Researcher: A leucine sits at the very tip of our target's chain, just beyond a proline and a pair of alanines. The target is a thioesterase domain-containing protein from Actinoplanes utahensis, possibly just one domain of it.

Target sequence: MTGNGDEGSDRAALSGVELLRAHVHAQDRPAHIGDLLNIRVVSIEEGSVVFELDAEPRFANYNRTLHGGLYATLLDSAMGCAAQSALAAGLTCTALEIKVNFVRTVPVDGRRLVAVGKVIHLGRQIVTVEGTVRDNEDRIVAHGTSTCLVTPAAL

Starting minibinder: SDEYRREARRVYRELLRLRKRVRRKIRYYRRRVRDGGGGDDDDDDDDWDLFFAEEYLKILEKVLREYKNVNDPAAFRKFRRKAKVLRKIARKYL

The two are predicted to dock like this:
Amino acid sequence: MTGNGDEGSDRAALSGVELLRAHVHAQDRPAHIGDLLNIRVVSIEEGSVVFELDAEPRFANYNRTLHGGLYATLLDSAMGCAAQSALAAGLTCTALEIKVNFVRTVPVDGRRLVAVGKVIHLGRQIVTVEGTVRDNEDRIVAHGTSTCLVTPAAL
Amino acid sequence: SDEYRREARRVYRELLRLRKRVRRKIRYYRRRVRDGGGGDDDDDDDDWDLFFAEEYLKILEKVLREYKNVNDPAAFRKFRRKAKVLRKIARKYL
């Protein structure tokens, strides 16, 4: 009867930033693309998140530089989580579009990339976000924007 | 004890009233979208308001169905927290 309830956990009342922090520290959460790519969380603040990823050889395109999809995935993750982190309890969001500009190629030599996602504007039903990716010498290698739709979250 | 059951019933009735209001809002937005979405005013939000209200209703109805599982104080506290979140969202968005 009470076997499906977790009295020690109440995620329904968590704000977006609290939910993201709880998710990062969860030990039995389902695997997601961040696990596959070893995307690591540096910080989660309201409206701002920082992620990092190593440009490993397995992420290479045919020219042996970092595949454009990796920048896109890293930016989508950082921007989407930034939007989520700005939302009240009971809300979530989903990207409607994403634009990525590739500025500089990155060798797949394991160097660290840092992505920052930030809310530009928190609207009632639309969150606009931006992101940057910088390499280990703090040079911009990519940047982008995204438009996210606010929806009720499952409780 | 009977105390949590009485309060659970009160919360449940509040959610039923909320469902009625949300259904009315959905009917209103459906008319506006069908009739050209009030194309000359704040109609940019009519499609999004309808979508939001319809998704909200699905979640509200799921929580309403969970009332039958409120058989102890811990289940009640969980039910009450979900209801509080739903009411807070409705005040801002609906």
């Amino acid at each position: 009867m009470t076997g499906n309830g977790d009295e020690g956990s109440d995620r329904a009342a968590l704000s977006g930033v609290e939910l993201l922090r709880a998710h990062v520290h969860a030990q039995d959460r389902p695997a997601h693309i961040g696990d596959l790519l070893n995307i690591r969380v540096v910080s989660i603040e309201e409206g701002s998140v920082v992620f990092e990823l190593d440009a490993e050889p397995r992420f290479a395109n045919y020219n042996r530089t970092l595949h454009g999809g990796l920048y896109a995935t890293l930016l989508d993750s950082a921007m989407g989580c930034a939007a989520q982190s700005a939302l009240a309890a009971g809300l979530t969001c989903t990207a409607l579009e994403i634009k990525v500009n590739f500025v500089r190629t990155v060798p797949v030599d394991g160097r660290r990339l840092v992505a920052v996602g930030k809310v530009i504007h928190l609207g009632r039903q639309i969150v606009t976000v931006e992101g940057t990716v910088r390499d280990n010498e703090d040079r911009i290698v990519a940047h982008g924007t995204s438009t996210c739709l606010v929806t009720p979250a499952a409780l | 004890s009977d105390e949590y059951r009485r309060e659970a019933r009160r919360v449940y009735r509040e959610l039923l009233r909320l469902r009625k209001r949300v259904r009315r809002k959905i009917r209103y937005y459906r008319r506006r979208v069908r009739d050209g979405g009030g194309g000359d005013d704040d109609d940019d939000d009519d499609d999004w308001d309808l979508f939001f209200a319809e998704e909200y209703l699905k979640i509200l109805e799921k929580v309403l169905r969970e009332y039958k599982n409120v058989n102890d104080p811990a289940a009640f506290r969980k039910f009450r927290r979900k209801a509080k979140v739903l009411r807070k969202i409705a005040r801002k968005y609906l």

Modeller: All the structures and outcomes here are predicted, and none is measured. Each step is compared with the running best, initially the starting design, and its substitutions carry forward only if it improves on that.

Researcher: Take p.Tyr56Leu with p.Val63Leu, in binder helix 2. Tyr56 grazes target Pro152, and Val63 grazes target Leu155. Does the variant gain or lose predicted affinity?

Modeller: It loses predicted affinity. Leu56 packs against Pro152, while Leu63 has no stable target contact. The contacts leave the loss unexplained.

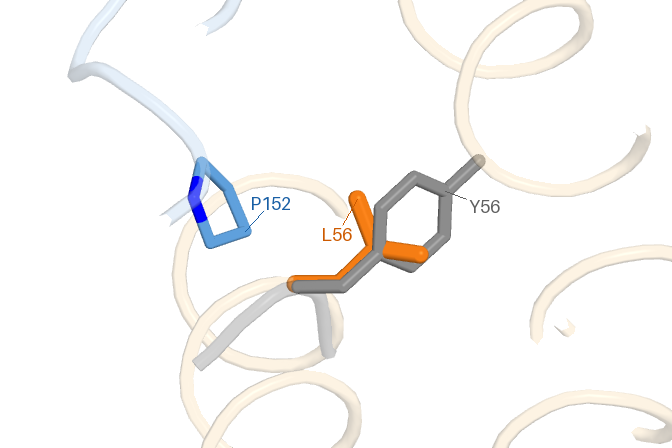
Substitution p.Tyr56Leu beside target Pro152, with the old side chain gray, the new one orange and target residues blue. In every panel, a dashed line is a polar contact in that particular model; the description keeps to bonds found in a majority of the models.

Researcher: In helix 3, Lys78 brushes target Asp6, and Arg81 packs and forms a salt bridge with target Asp10. Is p.Lys78Ile with p.Arg81Lys harmful or helpful?

Modeller: Neither, apparently. Ile78 rests on target Ser9, and Lys81 keeps the salt bridge, so retaining the positive charge may suffice.

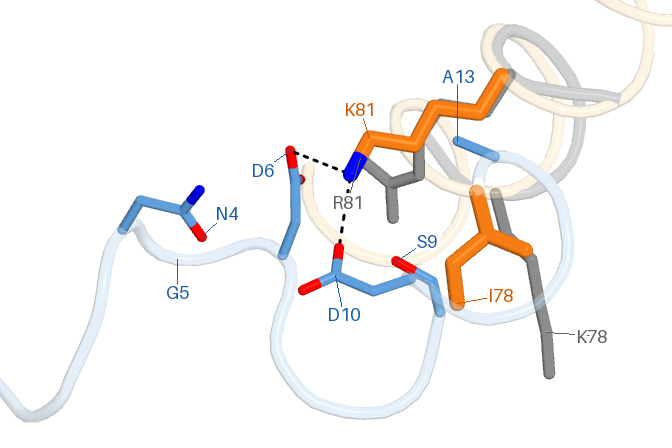
Substitutions p.Lys78Ile and p.Arg81Lys near target Asp6, Ser9 and Asp10.

Researcher: Binder Arg81 pairs with Asp10, and Val85 nestles against target Ala13, Ala89 and Leu155. Is predicted binding worse or better with p.Arg81Ser and p.Val85Phe?

Modeller: Far worse, with no reliable placement on the target. Serine gives up the charge and phenylalanine may crowd a small space; either could be responsible.

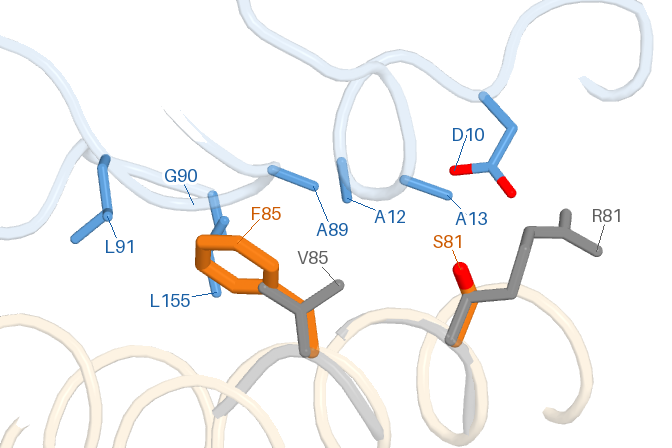
Substitutions p.Arg81Ser and p.Val85Phe, laid onto the earlier pose, near target Asp10, Ala13, Ala89 and Leu155.

Researcher: Binder Glu66 skims target Leu155, while Leu86 packs against it. Would p.Glu66Lys with p.Leu86Val make a stronger or weaker candidate?

Modeller: Weaker, the prediction suggests. Lys66 makes no lasting contact, and the shorter Val86 hardly reaches Leu155, which plausibly costs hydrophobic packing.

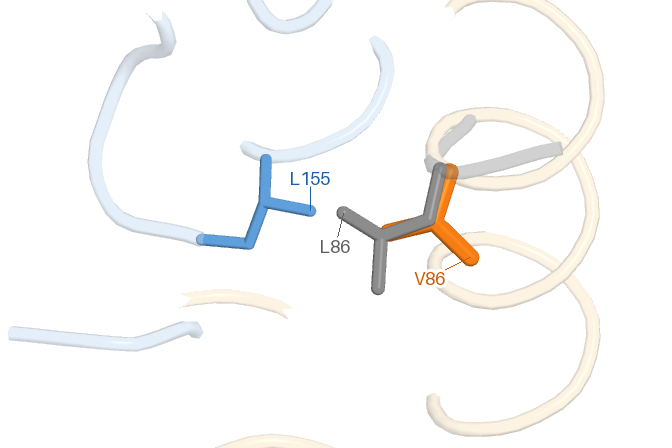
Substitution p.Leu86Val beside target Leu155.

Researcher: Binder Ala74 has no stable target contact, and Leu86 lies against Leu155. With p.Ala74Gly and p.Leu86Phe, does predicted affinity fall or rise relative to the running best?

Modeller: It falls sharply. Phe86 still meets Leu155, but binder Val85 loses that packing and Lys82 loses its hydrogen bond to the Leu155 backbone. The ring may displace the target's tail, though glycine could also loosen helix 3.

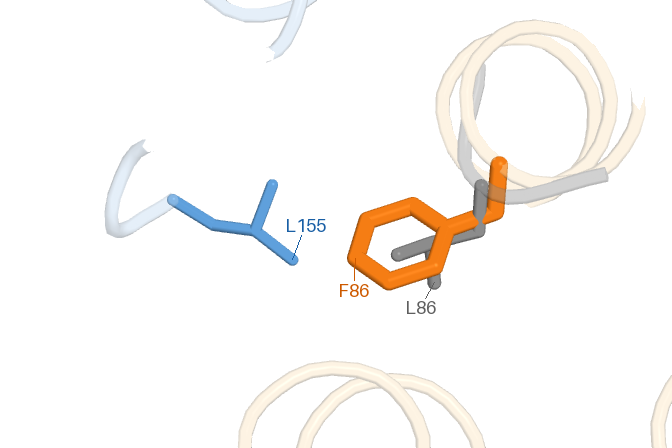
Substitution p.Leu86Phe beside target Leu155.

Researcher: Binder Tyr56 grazes Pro152, and loop residue Asp72 has no regular target partner. Does p.Tyr56Phe with p.Asp72Ser improve predicted binding?

Modeller: No; it is about the same. Phe56 grazes Pro152 too, and Ser72 stays uninvolved, so the tyrosine hydroxyl seems dispensable.

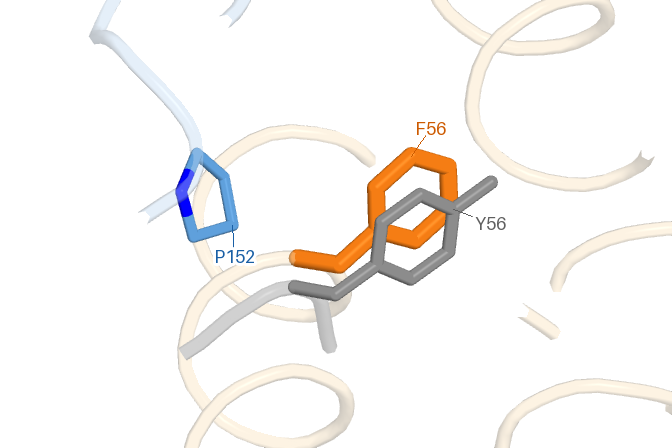
Substitution p.Tyr56Phe beside target Pro152.

Researcher: Trp48, in helix 2, covers target Leu96, Gln125 and Leu149. Tell me whether p.Trp48Phe gains or loses predicted affinity.

Modeller: Neither; it is essentially unchanged. Phe48 keeps only the Leu149 packing, suggesting that tryptophan's extra reach adds little.

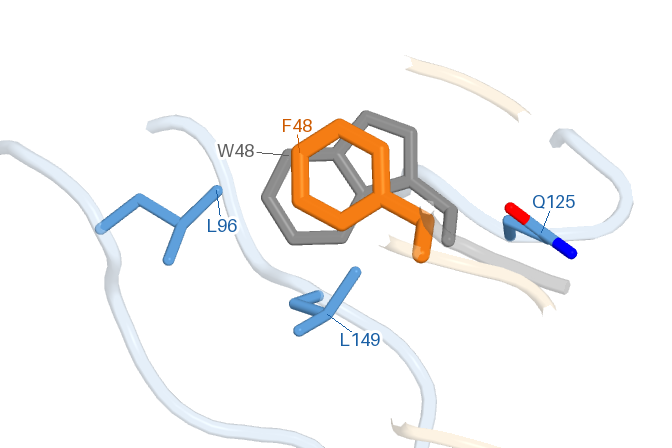
Substitution p.Trp48Phe near target Leu96, Gln125 and Leu149.

Researcher: Binder Phe52 sits against target Leu91, Thr151 and Pro152, and Glu66 skims Leu155. Is p.Phe52Met with p.Glu66Ala harmful or helpful?

Modeller: Harmful, as modelled. Met52 retains only Pro152, and Ala66 has no stable contact. A flexible chain probably fills this patch less well than a flat ring, although the substitution at 66 may contribute.

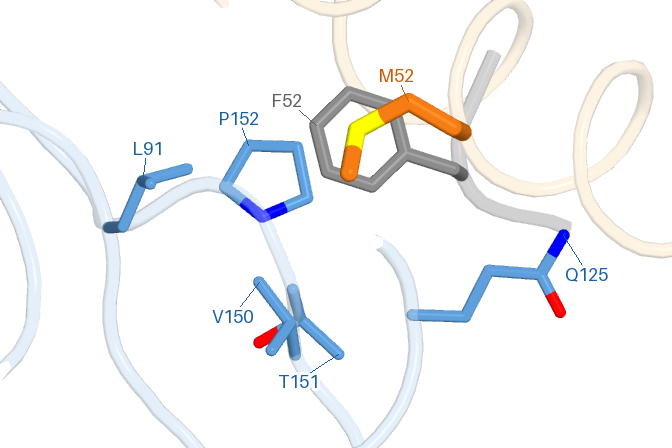
Substitution p.Phe52Met near target Leu91, Thr151 and Pro152.

Researcher: Binder Trp48 covers Leu96, Gln125 and Leu149, and Phe51 leans on Thr151. Is predicted binding worse or better with p.Trp48Phe and p.Phe51Glu?

Modeller: Neither; roughly unchanged. Both positions lose steady contact, and binder Asp49 loses its salt bridge to target Arg124. New backbone hydrogen bonds, from binder Asp47 to Gln125 and binder Lys92 to Arg124, may compensate.

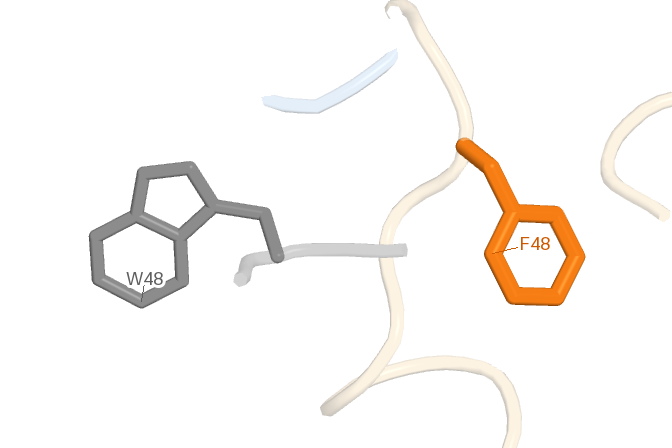
Substitution p.Trp48Phe, with the old binder laid onto the new pose and no target residue close enough to draw.

Researcher: Binder loop residue Asp45 has no settled target contact, and Leu86 packs against Leu155. Would p.Asp45Trp with p.Leu86Ile make a stronger or weaker candidate?

Modeller: Weaker, by prediction. Trp45 finds no partner, and Ile86 still meets Leu155, so the contacts don't explain it. Isoleucine's branching near the backbone might suit this helix position less well.

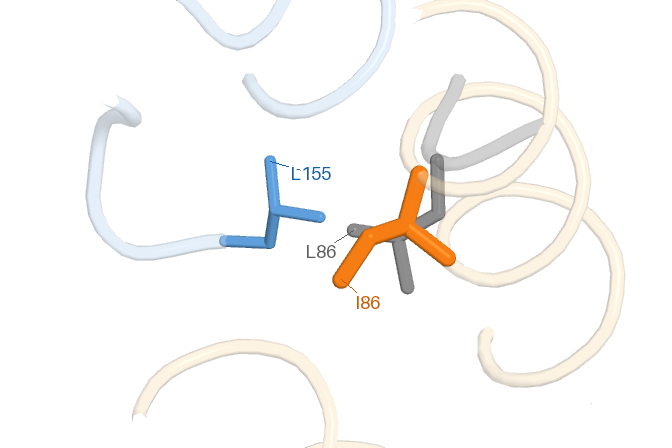
Substitution p.Leu86Ile beside target Leu155.

Researcher: Binder Asp49 forms a salt bridge with Arg124 and a hydrogen bond with Gln125, while Arg81 pairs with Asp10. Do p.Asp49Tyr and p.Arg81Tyr lower or raise predicted affinity against the running best?

Modeller: They lower it greatly, leaving no trustworthy pose. Neutral rings cannot replace those charge pairs, a likely cause, though I cannot divide the blame.

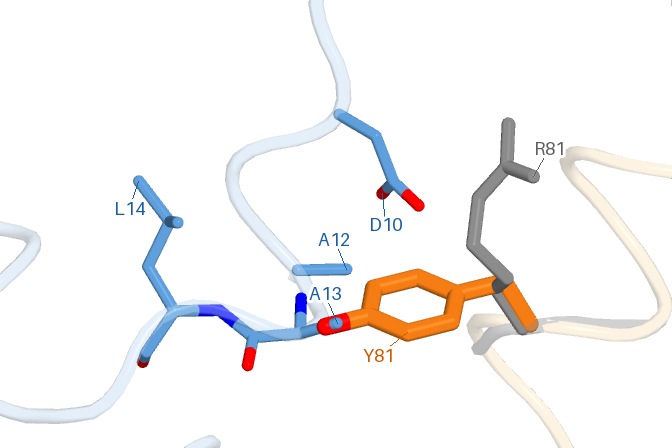
Substitution p.Arg81Tyr, laid onto the earlier pose, near target Asp10, Ala12 and Ala13.

Researcher: In helix 3, Leu86 meets Leu155, and Ile89 rests on target Gly90 and Leu91. Is p.Leu86Phe with p.Ile89Met an improvement in predicted binding?

Modeller: No, a large regression, and the binder's placement becomes uncertain. Both variants carrying Phe86 fare badly, which suggests crowding, but neither isolates it.

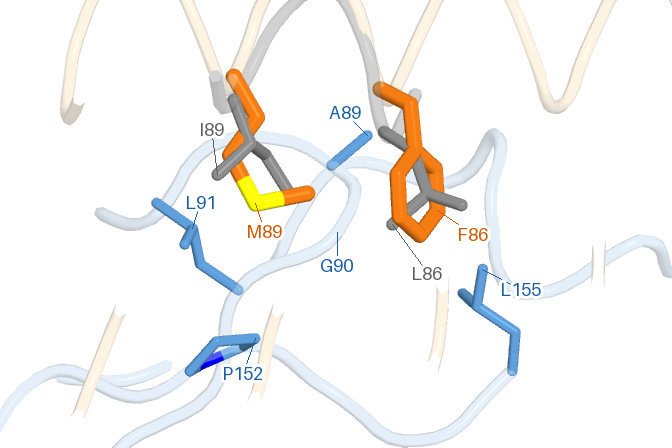
Substitutions p.Leu86Phe and p.Ile89Met near target Gly90, Leu91 and Leu155.

Researcher: Binder Ile89 rests on Gly90 and Leu91. Does p.Ile89Val alone gain or lose predicted affinity?

Modeller: It gains predicted affinity and becomes the running best. Val89 keeps both contacts, and binder Tyr56 now packs against Pro152. Shedding a methyl group may let the helices settle closer to the target.

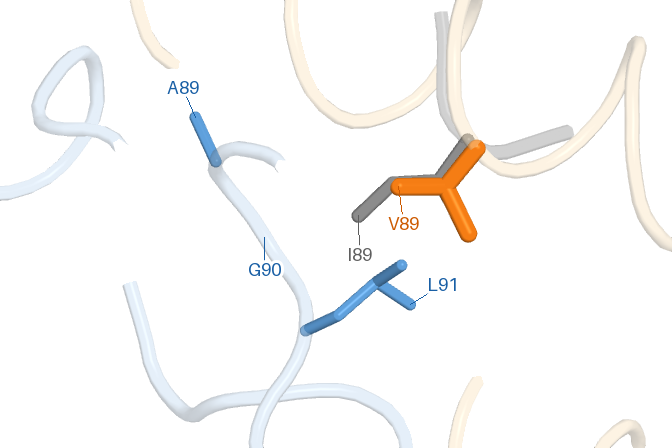
Substitution p.Ile89Val near target Ala89, Gly90 and Leu91.

Researcher: Binder Trp48 covers Leu96, Gln125 and Leu149, and Phe51 now touches Leu149 and Thr151. Is p.Trp48Leu with p.Phe51Tyr harmful or helpful?

Modeller: Helpful, apparently, so both join Val89 in the running best. Leu48 packs against Gln125 and makes a backbone hydrogen bond to it, Tyr51 keeps the old ring's partners, and binder Phe52 adds target Val150. Less bulk at 48 may allow a closer fit, but neither substitution earns sole credit.

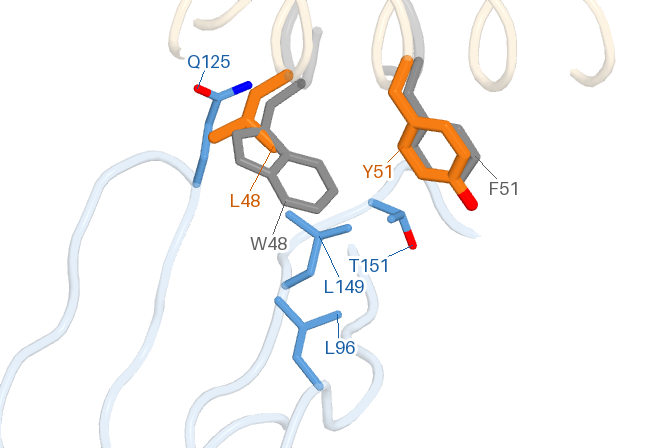
Substitutions p.Trp48Leu and p.Phe51Tyr near target Leu96, Gln125, Leu149 and Thr151.

Researcher: Binder Glu55 lies on Pro152, and Lys78 now packs against Asp6. Is predicted binding worse or better with p.Glu55Arg and p.Lys78Arg?

Modeller: Neither; about level. Arg55 still lies on Pro152, and Arg78 shifts to Ser9. Position 55 probably packs through its carbon chain, whichever charge it carries.

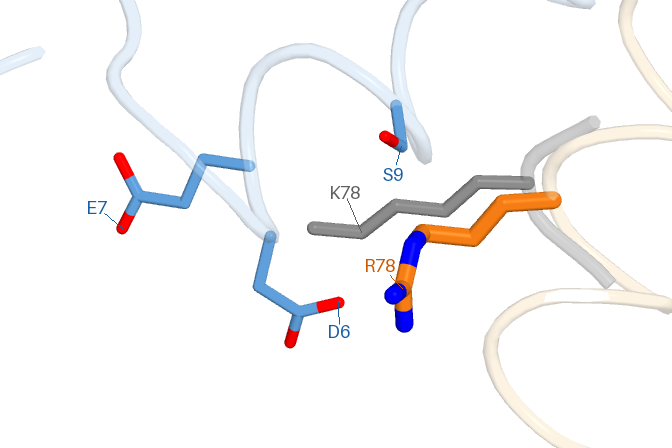
Substitution p.Lys78Arg near target Asp6, Glu7 and Ser9.

Researcher: Binder Phe52 contacts Leu91, Val150, Thr151 and Pro152, while Lys92 brushes Arg124. Would p.Phe52Tyr with p.Lys92Met make a stronger or weaker candidate?

Modeller: Much weaker, it seems, with no dependable predicted pose. The added hydroxyl may not fit that largely nonpolar patch, though Met92 could share responsibility.

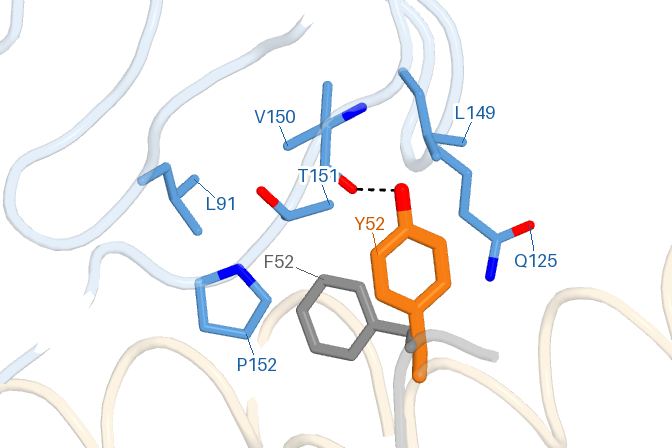
Substitution p.Phe52Tyr near target Leu91, Val150, Thr151 and Pro152.

Researcher: Binder Leu48 packs and hydrogen-bonds with Gln125, and Phe52 occupies that same patch. With p.Leu48Asn and p.Phe52Tyr, is predicted affinity lost or gained relative to the running best?

Modeller: Much is lost, and again no convincing pose emerges. Tyr52 is common to both collapses, strengthening the suspicion against it, but polar Asn48 may also hurt.

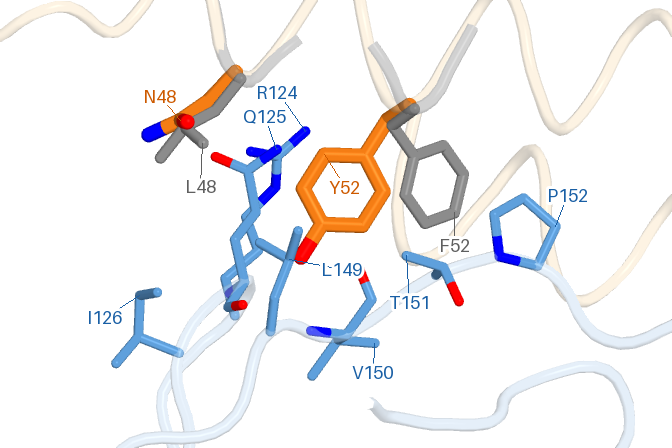
Substitutions p.Leu48Asn and p.Phe52Tyr, laid onto the earlier pose, near target Gln125, Leu149, Val150 and Pro152.

Researcher: Binder Lys78 packs against Asp6. Tyr93 packs against Leu91 and Arg124, and hydrogen-bonds to Arg124 through both its backbone and side chain. Does p.Lys78Arg with p.Tyr93Gln improve predicted binding?

Modeller: Yes, an improvement, and both are kept. Arg78 only grazes Ser9 and Asp10. Gln93 retains the Leu91 packing and its own backbone's bond to Arg124. Binder Asp44 gains a salt bridge to Arg124, and Asp45 a backbone hydrogen bond to Gln125, while Leu48 trades its hydrogen bond for Leu149 packing. Removing the ring may admit the acidic loop, though Arg78 could contribute.

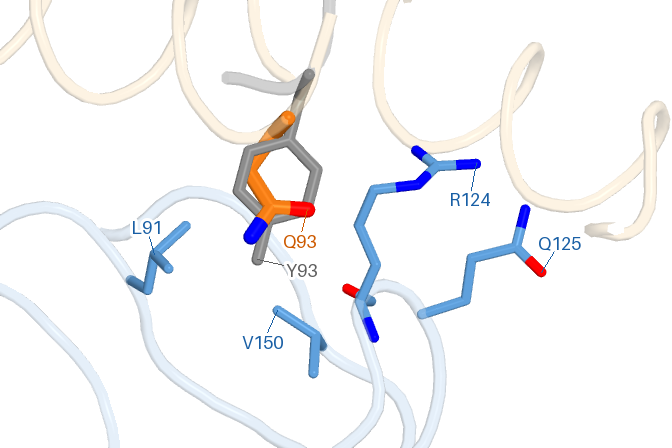
Substitution p.Tyr93Gln near target Leu91, Arg124 and Gln125.

Researcher: Which design is best overall?

Modeller: That one, carrying p.Trp48Leu, p.Phe51Tyr, p.Lys78Arg, p.Ile89Val and p.Tyr93Gln. It is predicted to bind far better than the start, with a confidently modelled interface.

Final sequence: SDEYRREARRVYRELLRLRKRVRRKIRYYRRRVRDGGGGDDDDDDDDLDLYFAEEYLKILEKVLREYKNVNDPAAFRRFRRKAKVLRKVARKQL

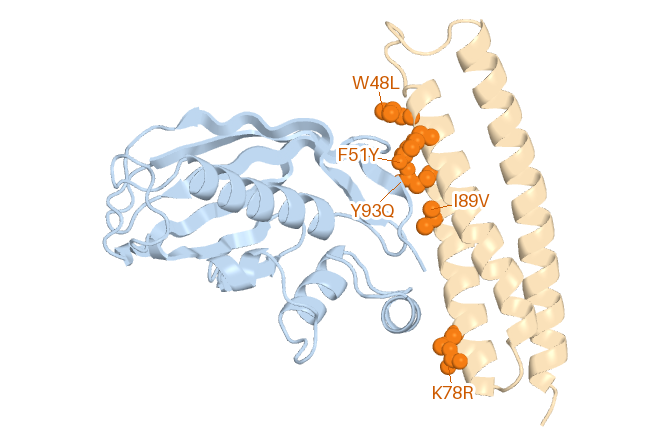
The final complex, target pale blue and binder pale orange, with side chains that differ from the start as orange spheres.

Researcher: What does this target want from a binder?

Modeller: The predictions favor closely fitting hydrophobic side chains with polar contacts alongside. Binder Phe52 covers target Leu91 and Val150 to Pro152, and little Val89 suits Gly90 and Leu91. Binder Ile59, Val85 and Leu86 surround target Leu155, while Lys82 hydrogen-bonds to its backbone. Binder Asp44 and Asp49 meet target Arg124 and Gln125, with Leu48 and Gln93 nearby in place of large rings. Arginine or lysine looks safest at 81, although the final Arg81 packs against target Ala13 rather than pairing with Asp10. Positions 51, 55 and 78 seem tolerant.

The predictions argue against tyrosine or methionine at 52, phenylalanine at 85, replacing Leu86, and removing the charges at 49 and 81. Each of those cautions comes from paired substitutions, so the individual blame remains an inference.